Student: The target is a MarR family DNA-binding transcriptional regulator from Thermoactinomycetaceae.

Target sequence: MKDKTKLDPQLQRIESINERIERYLSKQLEDGEPQYKLTPSKFVLLRTLLLKGKCMVANLAHEANLTSGATTLALNRLENDGLIIRTRDQMDRRIVWVELTEEGKSLVEKILYQRQKFFRQMLSVLTDEEQETFIYLLEKISLKLSNPND

Starting minibinder: SRARVLLFFLDFITEQLGDRIKDPEERQELFDIADEAYDRLTERLGGDDDDAIDDFEDFLEALRRFQ

Co-folded model of the target and the binder:
Amino acid sequence: MKDKTKLDPQLQRIESINERIERYLSKQLEDGEPQYKLTPSKFVLLRTLLLKGKCMVANLAHEANLTSGATTLALNRLENDGLIIRTRDQMDRRIVWVELTEEGKSLVEKILYQRQKFFRQMLSVLTDEEQETFIYLLEKISLKLSNPND
Amino acid sequence: SRARVLLFFLDFITEQLGDRIKDPEERQELFDIADEAYDRLTERLGGDDDDAIDDFEDFLEALRRFQ
């Protein structure tokens, strides 16, 4: 069962399907993408600010359900990239506010729009049940690849 | 380049697993793993697909403890 060489019709079919999906995704991802290195944890911080609005730096880690130390490091990099701005409160100098810049908001909204567009176009031929099954099977496969003892 | 497709799946898997983790230390650990894998796959853009696949497999291996 571990033979995945050429001539296996099921593997050839999967490879052909993957090639078509890869081509579609490559086209969608190249359009208009700025050259910001937006790792998953940076993205989740920016999305939290988009949803919650301006908030205190002290609260942002909790709002994003991440640790405070890692959040501070990510905020330094996001500010250097021009995606957020930190402002000290005029009345209480212990409070530092954080909010998205216009560039940061635009970037997060663009990423969210591209993800929604992709799901709408790629999965639109599936019922809600089929979409849940597809996602479940992808998760199952990803876990199996990390534990190949079967 | 397969790196672009793998980055998409990395983002998707990270979001799905992360949404299920309530402990902030455990969730942060997941995101640290994902960020490292993201950096490696980004360096593979326009490069060798075998290297991108190897980096993605390392990501999946690192995720075993979250199953």

Tutor: Nothing here is measured: every structure and every effect on binding is a model's prediction.

Student: The first mutant is D19->P, late in the binder's first helix, where the aspartate makes no lasting contact with the target. Hypothetically, would it bind worse or better?

Tutor: Far worse, by prediction, and the model cannot place it on the target with confidence. Proline lacks an amide hydrogen and restricts the backbone, so it probably distorts the helix leading into the loop. The starting design remains the incumbent.

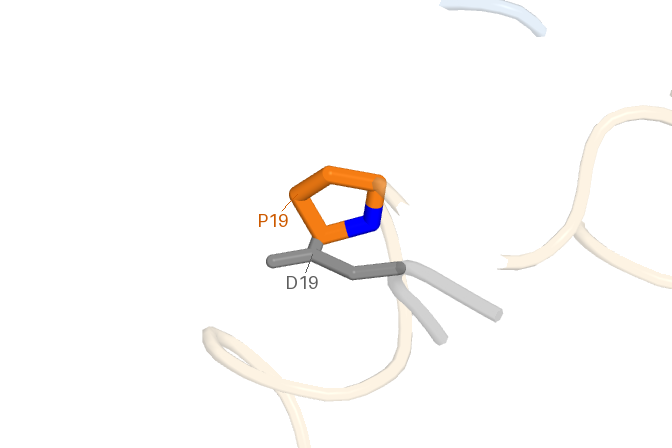
D19->P, with no target residue near enough to draw; close-ups show the old side chain in gray, the new in orange and target residues in blue. Throughout, dashed lines are the polar contacts of just the one model drawn; the discussion ignores those that don't recur across predictions.

Student: D11, also in the first helix, rests against the target's R115 and forms a salt bridge with it. Does the D11->F mutant retain less affinity than the incumbent?

Tutor: No, it is predicted to hold more. The binder settles into a different position, with the ring against the target's T39, P40, F43 and R115. Covering that partly nonpolar patch seems worth more than the salt bridge. This mutant becomes the incumbent.

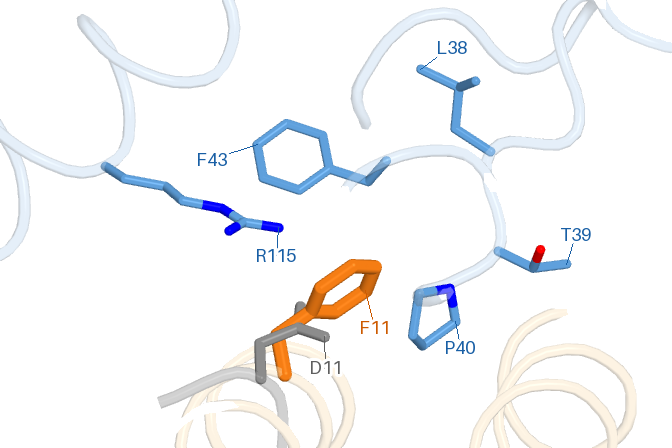
D11->F beside the target's L38, T39, P40, F43 and R115.

Student: Take that phenylalanine, lying across T39, P40, F43 and R115. Is binding preserved, improved or reduced following F11->M?

Tutor: Reduced, in the prediction. Methionine keeps the target's P40 and F43 but misses T39 and R115. Other contacts come and go, and the binder's E15 loses its salt bridge to the target's R47. A broad, rigid ring probably covers this patch better than a flexible chain, so F11 stays.

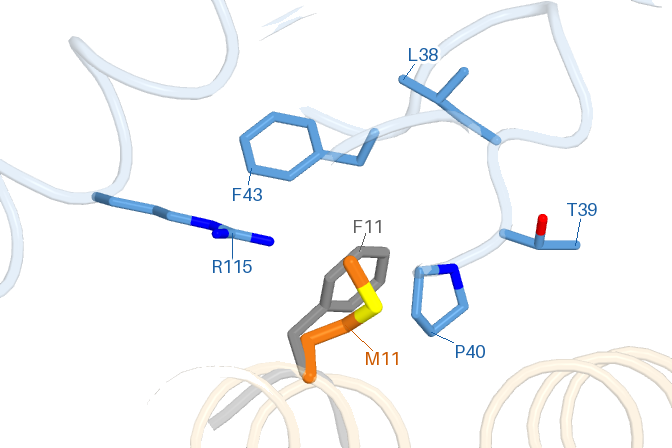
F11->M with target residues L38, T39, P40, F43 and R115.

Student: In the binder's second helix, R27 hydrogen-bonds to the backbone of the target's A64 and N65 and leans on N65 and L66. Would R27->S make binding worse or better?

Tutor: Better, the model says. Serine keeps the backbone hydrogen bond and packing at N65, while giving up A64 and L66. The contacts alone don't explain the gain, though a short side chain may be easier to fit beside this target loop. S27 joins F11 in the incumbent.

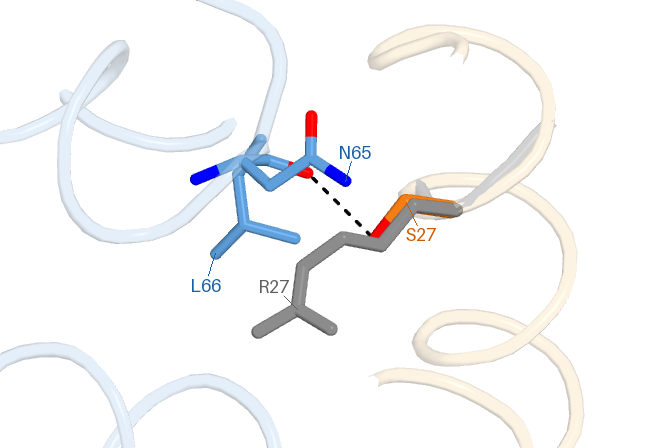
R27->S near the target's N65 and L66, with the old binder overlaid on the new pose.

Student: The binder's E15, in the first helix, now has a salt bridge to the target's R115. Does E15->D leave it with less affinity?

Tutor: No, predicted affinity is about the same. Aspartate pairs with the target's R47 instead. With arginines close on either hand, either length of acid can apparently find a partner. The incumbent keeps E15.

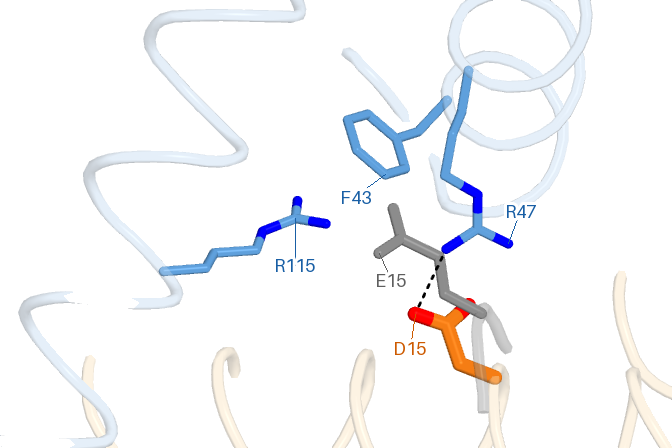
E15->D among the target's F43, R47 and R115.

Student: P24, at the start of the binder's second helix, only grazes the target's N65, L66 and T67. Is binding preserved, improved or reduced after P24->D?

Tutor: Greatly reduced, by prediction, with no reliable bound arrangement emerging. Such light contacts hardly account for that. Proline may fix the turn into the helix, or a charge may be unwelcome so near the target's loop. P24 stays.

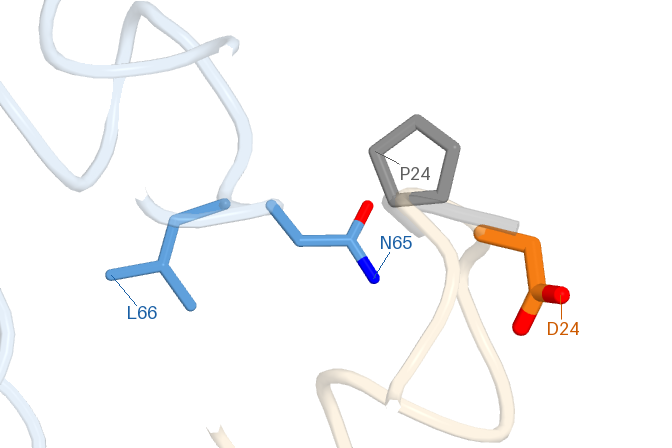
P24->D overlaid on the earlier design's pose, by the target's N65 and L66.

Student: Its neighbour on the binder, E25, just brushes the target's T67. Hypothetically, is E25->D worse or better for binding?

Tutor: Neither, as modelled. Aspartate brushes T67 too, and elsewhere the binder's F8 picks up the target's R115. Shortening an acid at the rim seems to matter little, and the swap is not kept.

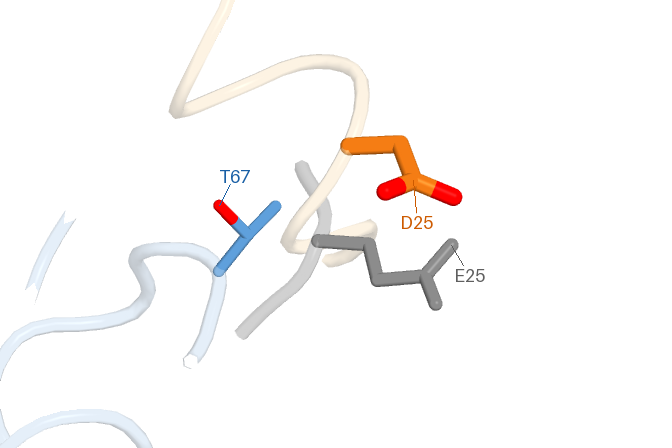
E25->D next to the target's T67.

Student: Near the beginning of the binder's first helix, R2 lies against the target's E22. Does the R2->Y mutant retain less affinity than the incumbent?

Tutor: No, it is expected to retain about the same. Tyrosine lies against the target's N18 instead, apparently trading one peripheral contact for another. R2 remains.

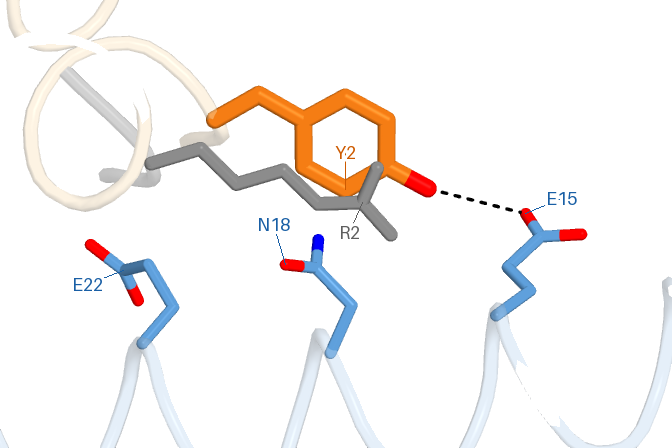
R2->Y with the target's E15, N18 and E22.

Student: T14, in the binder's first helix, makes glancing contact with the target's P40. Is binding preserved, improved or reduced with T14->V?

Tutor: Preserved, according to the model. Valine has no persistent target contact, and the binder's D35 loses a hydrogen bond to the target's T39. Neither that bond nor the threonine's hydroxyl looks essential. The incumbent stands.

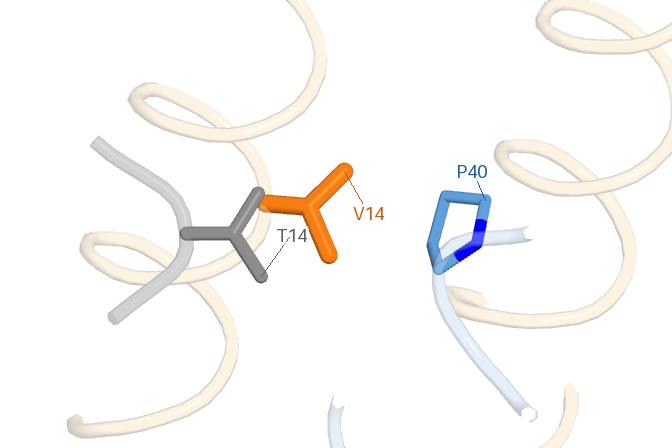
T14->V near the target's P40.

Student: E61 sits in the binder's third helix and scarcely reaches the target's S146. Would reversing its charge with E61->K weaken or strengthen binding?

Tutor: Neither, in the prediction. Lysine finds no regular partner on the target, so this position is probably too far out for its charge to count. E61 stays.

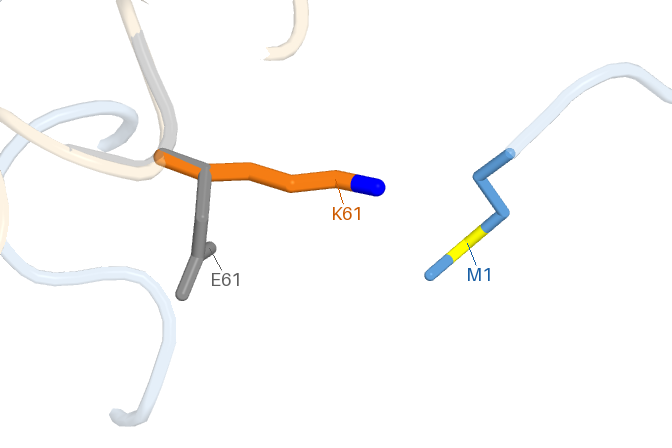
E61->K with the target's M1, the old binder overlaid on the new pose.

Student: Q28, in the binder's second helix, nestles against the target's L66, T67 and A70, hydrogen-bonding to both the backbone and side chain of T67. Does the Q28->M mutant retain less affinity?

Tutor: Yes, far less is predicted. Methionine still touches T67 and A70, but loses L66 and the hydrogen bonds. The binder's E25 moves against T67, and its D35 again loses the bond to the target's T39. Methionine is about glutamine's size, so the missing amide is the likely cause: it can both donate and accept hydrogen bonds. Q28 stays.

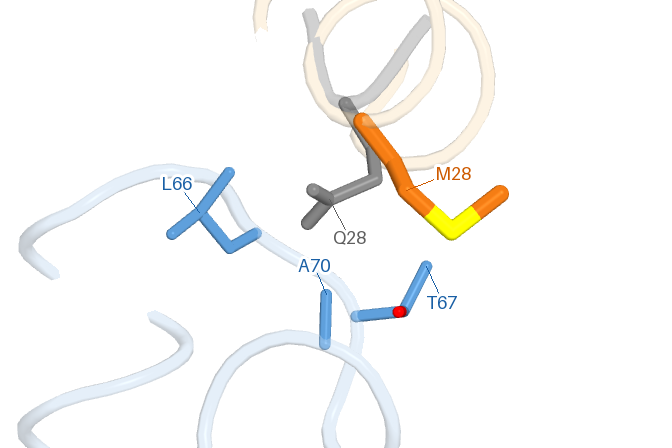
Q28->M against the target's L66, T67 and A70.

Student: L17, in the binder's first helix, has no consistent contact with the target. Is binding preserved, improved or reduced following L17->Q?

Tutor: The model has it preserved. Glutamine makes no consistent contact either, which suggests that the interface asks little of this position. The swap is not carried forward.

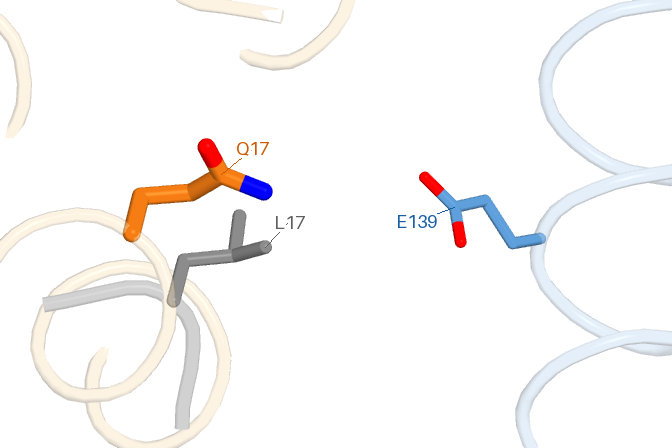
L17->Q with the target's E139.

Student: R4, early in the same helix, rests on the target's L29. Hypothetically, would trimming it with R4->A make binding worse or better?

Tutor: Neither better nor worse, as computed. Alanine no longer reaches the target, so the L29 contact seems to contribute little in this design. The incumbent keeps R4.

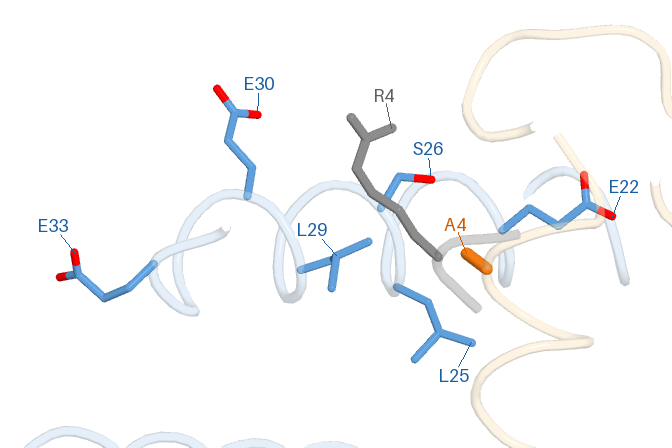
R4->A facing the target's E22, L25, S26, L29, E30 and E33.

Student: S1, at the binder's tip, lightly touches the target's S26. Does S1->D lower affinity relative to the incumbent?

Tutor: No, predicted affinity holds about level. A hydrogen bond involving backbone forms with S26, but an exposed bond at a presumably mobile chain end competes with water and may add little. S1 remains.

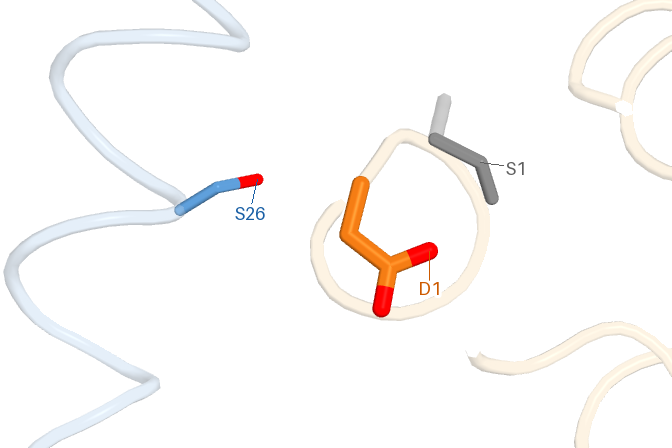
S1->D beside the target's S26.

Student: The binder's I21, in the loop between its first and second helices, has a backbone hydrogen bond with the target's N65. Is binding preserved, improved or reduced after I21->G?

Tutor: Sharply reduced, the model predicts. The bond disappears and glycine only skims N65. Elsewhere the binder's V5 gains a contact and its D35 loses the bond to the target's T39. Glycine can still make backbone bonds, so I infer that isoleucine's bulk holds the loop in shape and glycine lets it loosen. I21 stays.

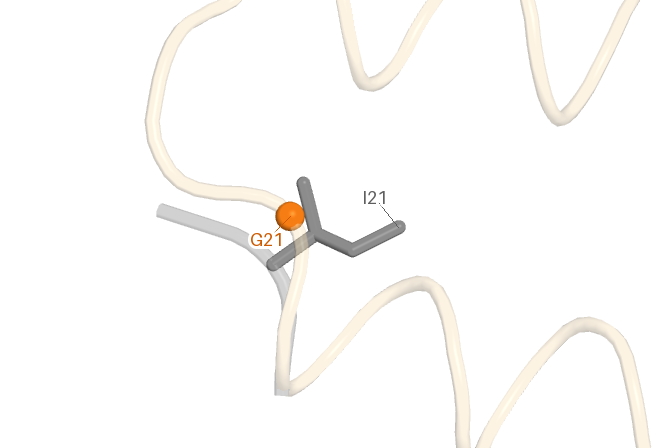
I21->G, with no target residue near enough to draw.

Student: F9, in the binder's first helix, makes no sustained contact with the target. Would F9->K bind worse or better?

Tutor: Better, by prediction. Lysine forms a salt bridge with the target's E22, and the binder repositions. Its R4 gains a salt bridge to the target's D31 and contact with Y36, while its V5 meets S26. In exchange, the binder's F11 leaves F43 and its D35 leaves T39. The new charge pair probably helps, though the repositioning may contribute too. The incumbent now carries K9, F11 and S27.

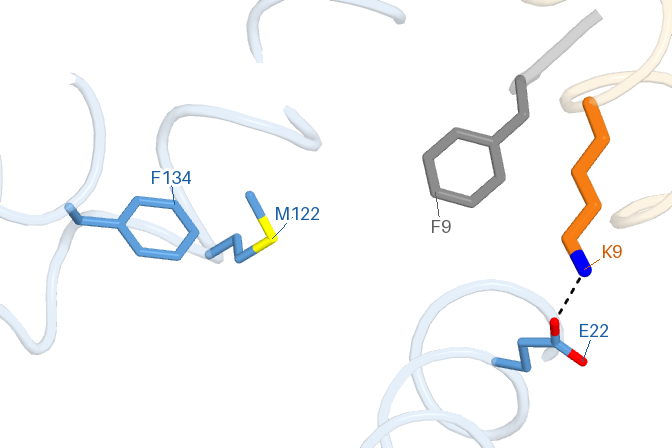
F9->K with the target's E22, M122 and F134.

Student: The binder's Y38, in the second helix, lies across the target's Y36, L38, T39 and P40 and hydrogen-bonds to the backbone of Y36. Does the Y38->D mutant retain less affinity?

Tutor: Yes, much less in the prediction, which no longer settles on a trustworthy complex. A short, charged side chain probably cannot cover the surface that the ring does, and it would sit poorly by backbone carbonyls. Y38 stays.

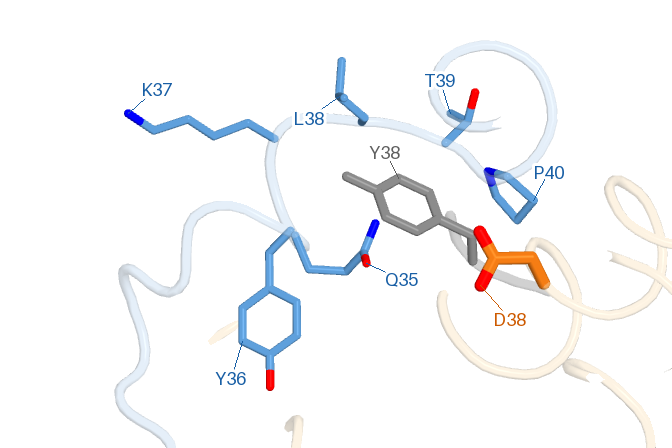
Y38->D overlaid on the earlier design's pose, along target residues Q35 to P40.

Student: A turn earlier in that helix, the binder's D35 sits against the target's S41, hydrogen-bonding to its backbone and side chain. Is binding preserved, improved or reduced following D35->E?

Tutor: Predicted binding is greatly reduced, and the model is unsure where the binder goes. The charge is unchanged, so length is the likely problem. S41 lies at the start of a target helix, where an extra methylene could push the carboxylate past its partners. D35 stays.

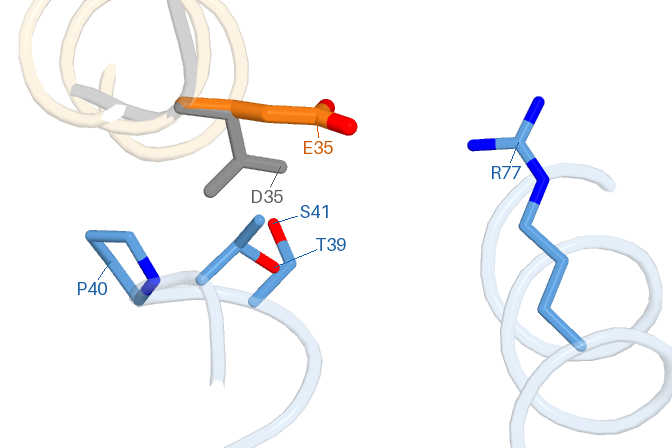
D35->E overlaid on the earlier design's pose, near the target's T39, P40, S41 and R77.

Student: Back to the binder's Y38, with its packing on the target's Y36, L38, T39 and P40 and its bond to the Y36 backbone. Hypothetically, would Y38->W be worse or better?

Tutor: Neither, as modelled. Tryptophan covers the same residues and bonds to the backbone of the target's L38 instead. The binder's F11 regains F43 and its D35 regains T39, while its R4 loses D31 and its E15 loses F43. Set beside the aspartate mutant, this suggests that the site wants a large ring with a hydrogen-bond donor. The incumbent keeps tyrosine.

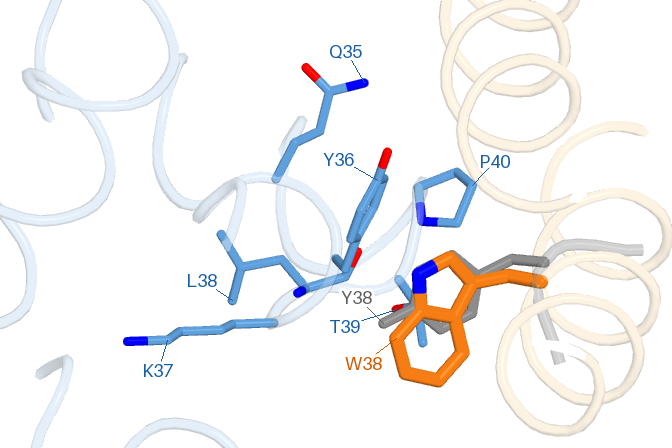
Y38->W along target residues Q35 to P40.

Student: Which design comes out best overall?

Tutor: The one carrying D11->F, R27->S and F9->K. Its modelled interface is confident, and it is predicted to bind far better than the starting design.

Final sequence: SRARVLLFKLFFITEQLGDRIKDPEESQELFDIADEAYDRLTERLGGDDDDAIDDFEDFLEALRRFQ

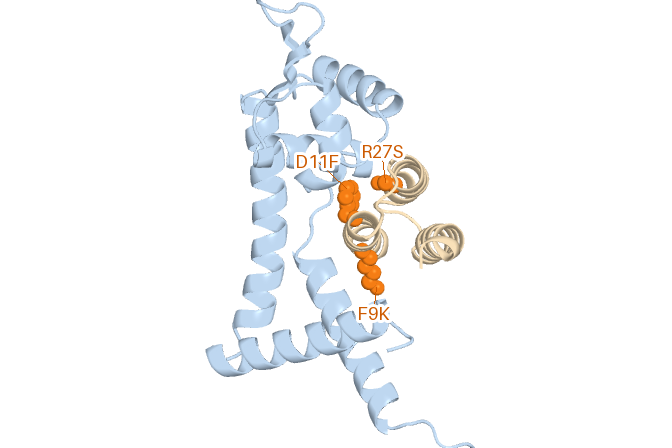
The final complex, with the target in pale blue, the binder in pale orange and side chains that differ from the start as orange spheres.

Student: So what does this target want from a binder?

Tutor: The predictions favor aromatic cover around the target's T39 and P40: phenylalanine at binder position 11, and tyrosine or tryptophan at 38. The binder's F31 also lies on P40, V44 and L66, and its F8 on L25, F118 and F119, though neither is probed by a swap.

They also favor precisely fitted polar groups, with the binder's Q28 bonding to the target's T67, its D35 to S41 and a small serine at 27 to N65. Charges suit a lysine at binder position 9, facing the target's E22, and either acid at 15, near R47 and R115. Binder positions 1, 2, 4, 14, 17, 25 and 61 tolerate the swaps tried without gaining from them.

The predictions argue against giving up the rings at 11 or 38, replacing the amide at 28 with a nonpolar chain, or lengthening the acid at 35. They also warn against disturbing the turn between the binder's first and second helices: keep proline out of position 19, and keep I21 and P24, however little their side chains touch the target.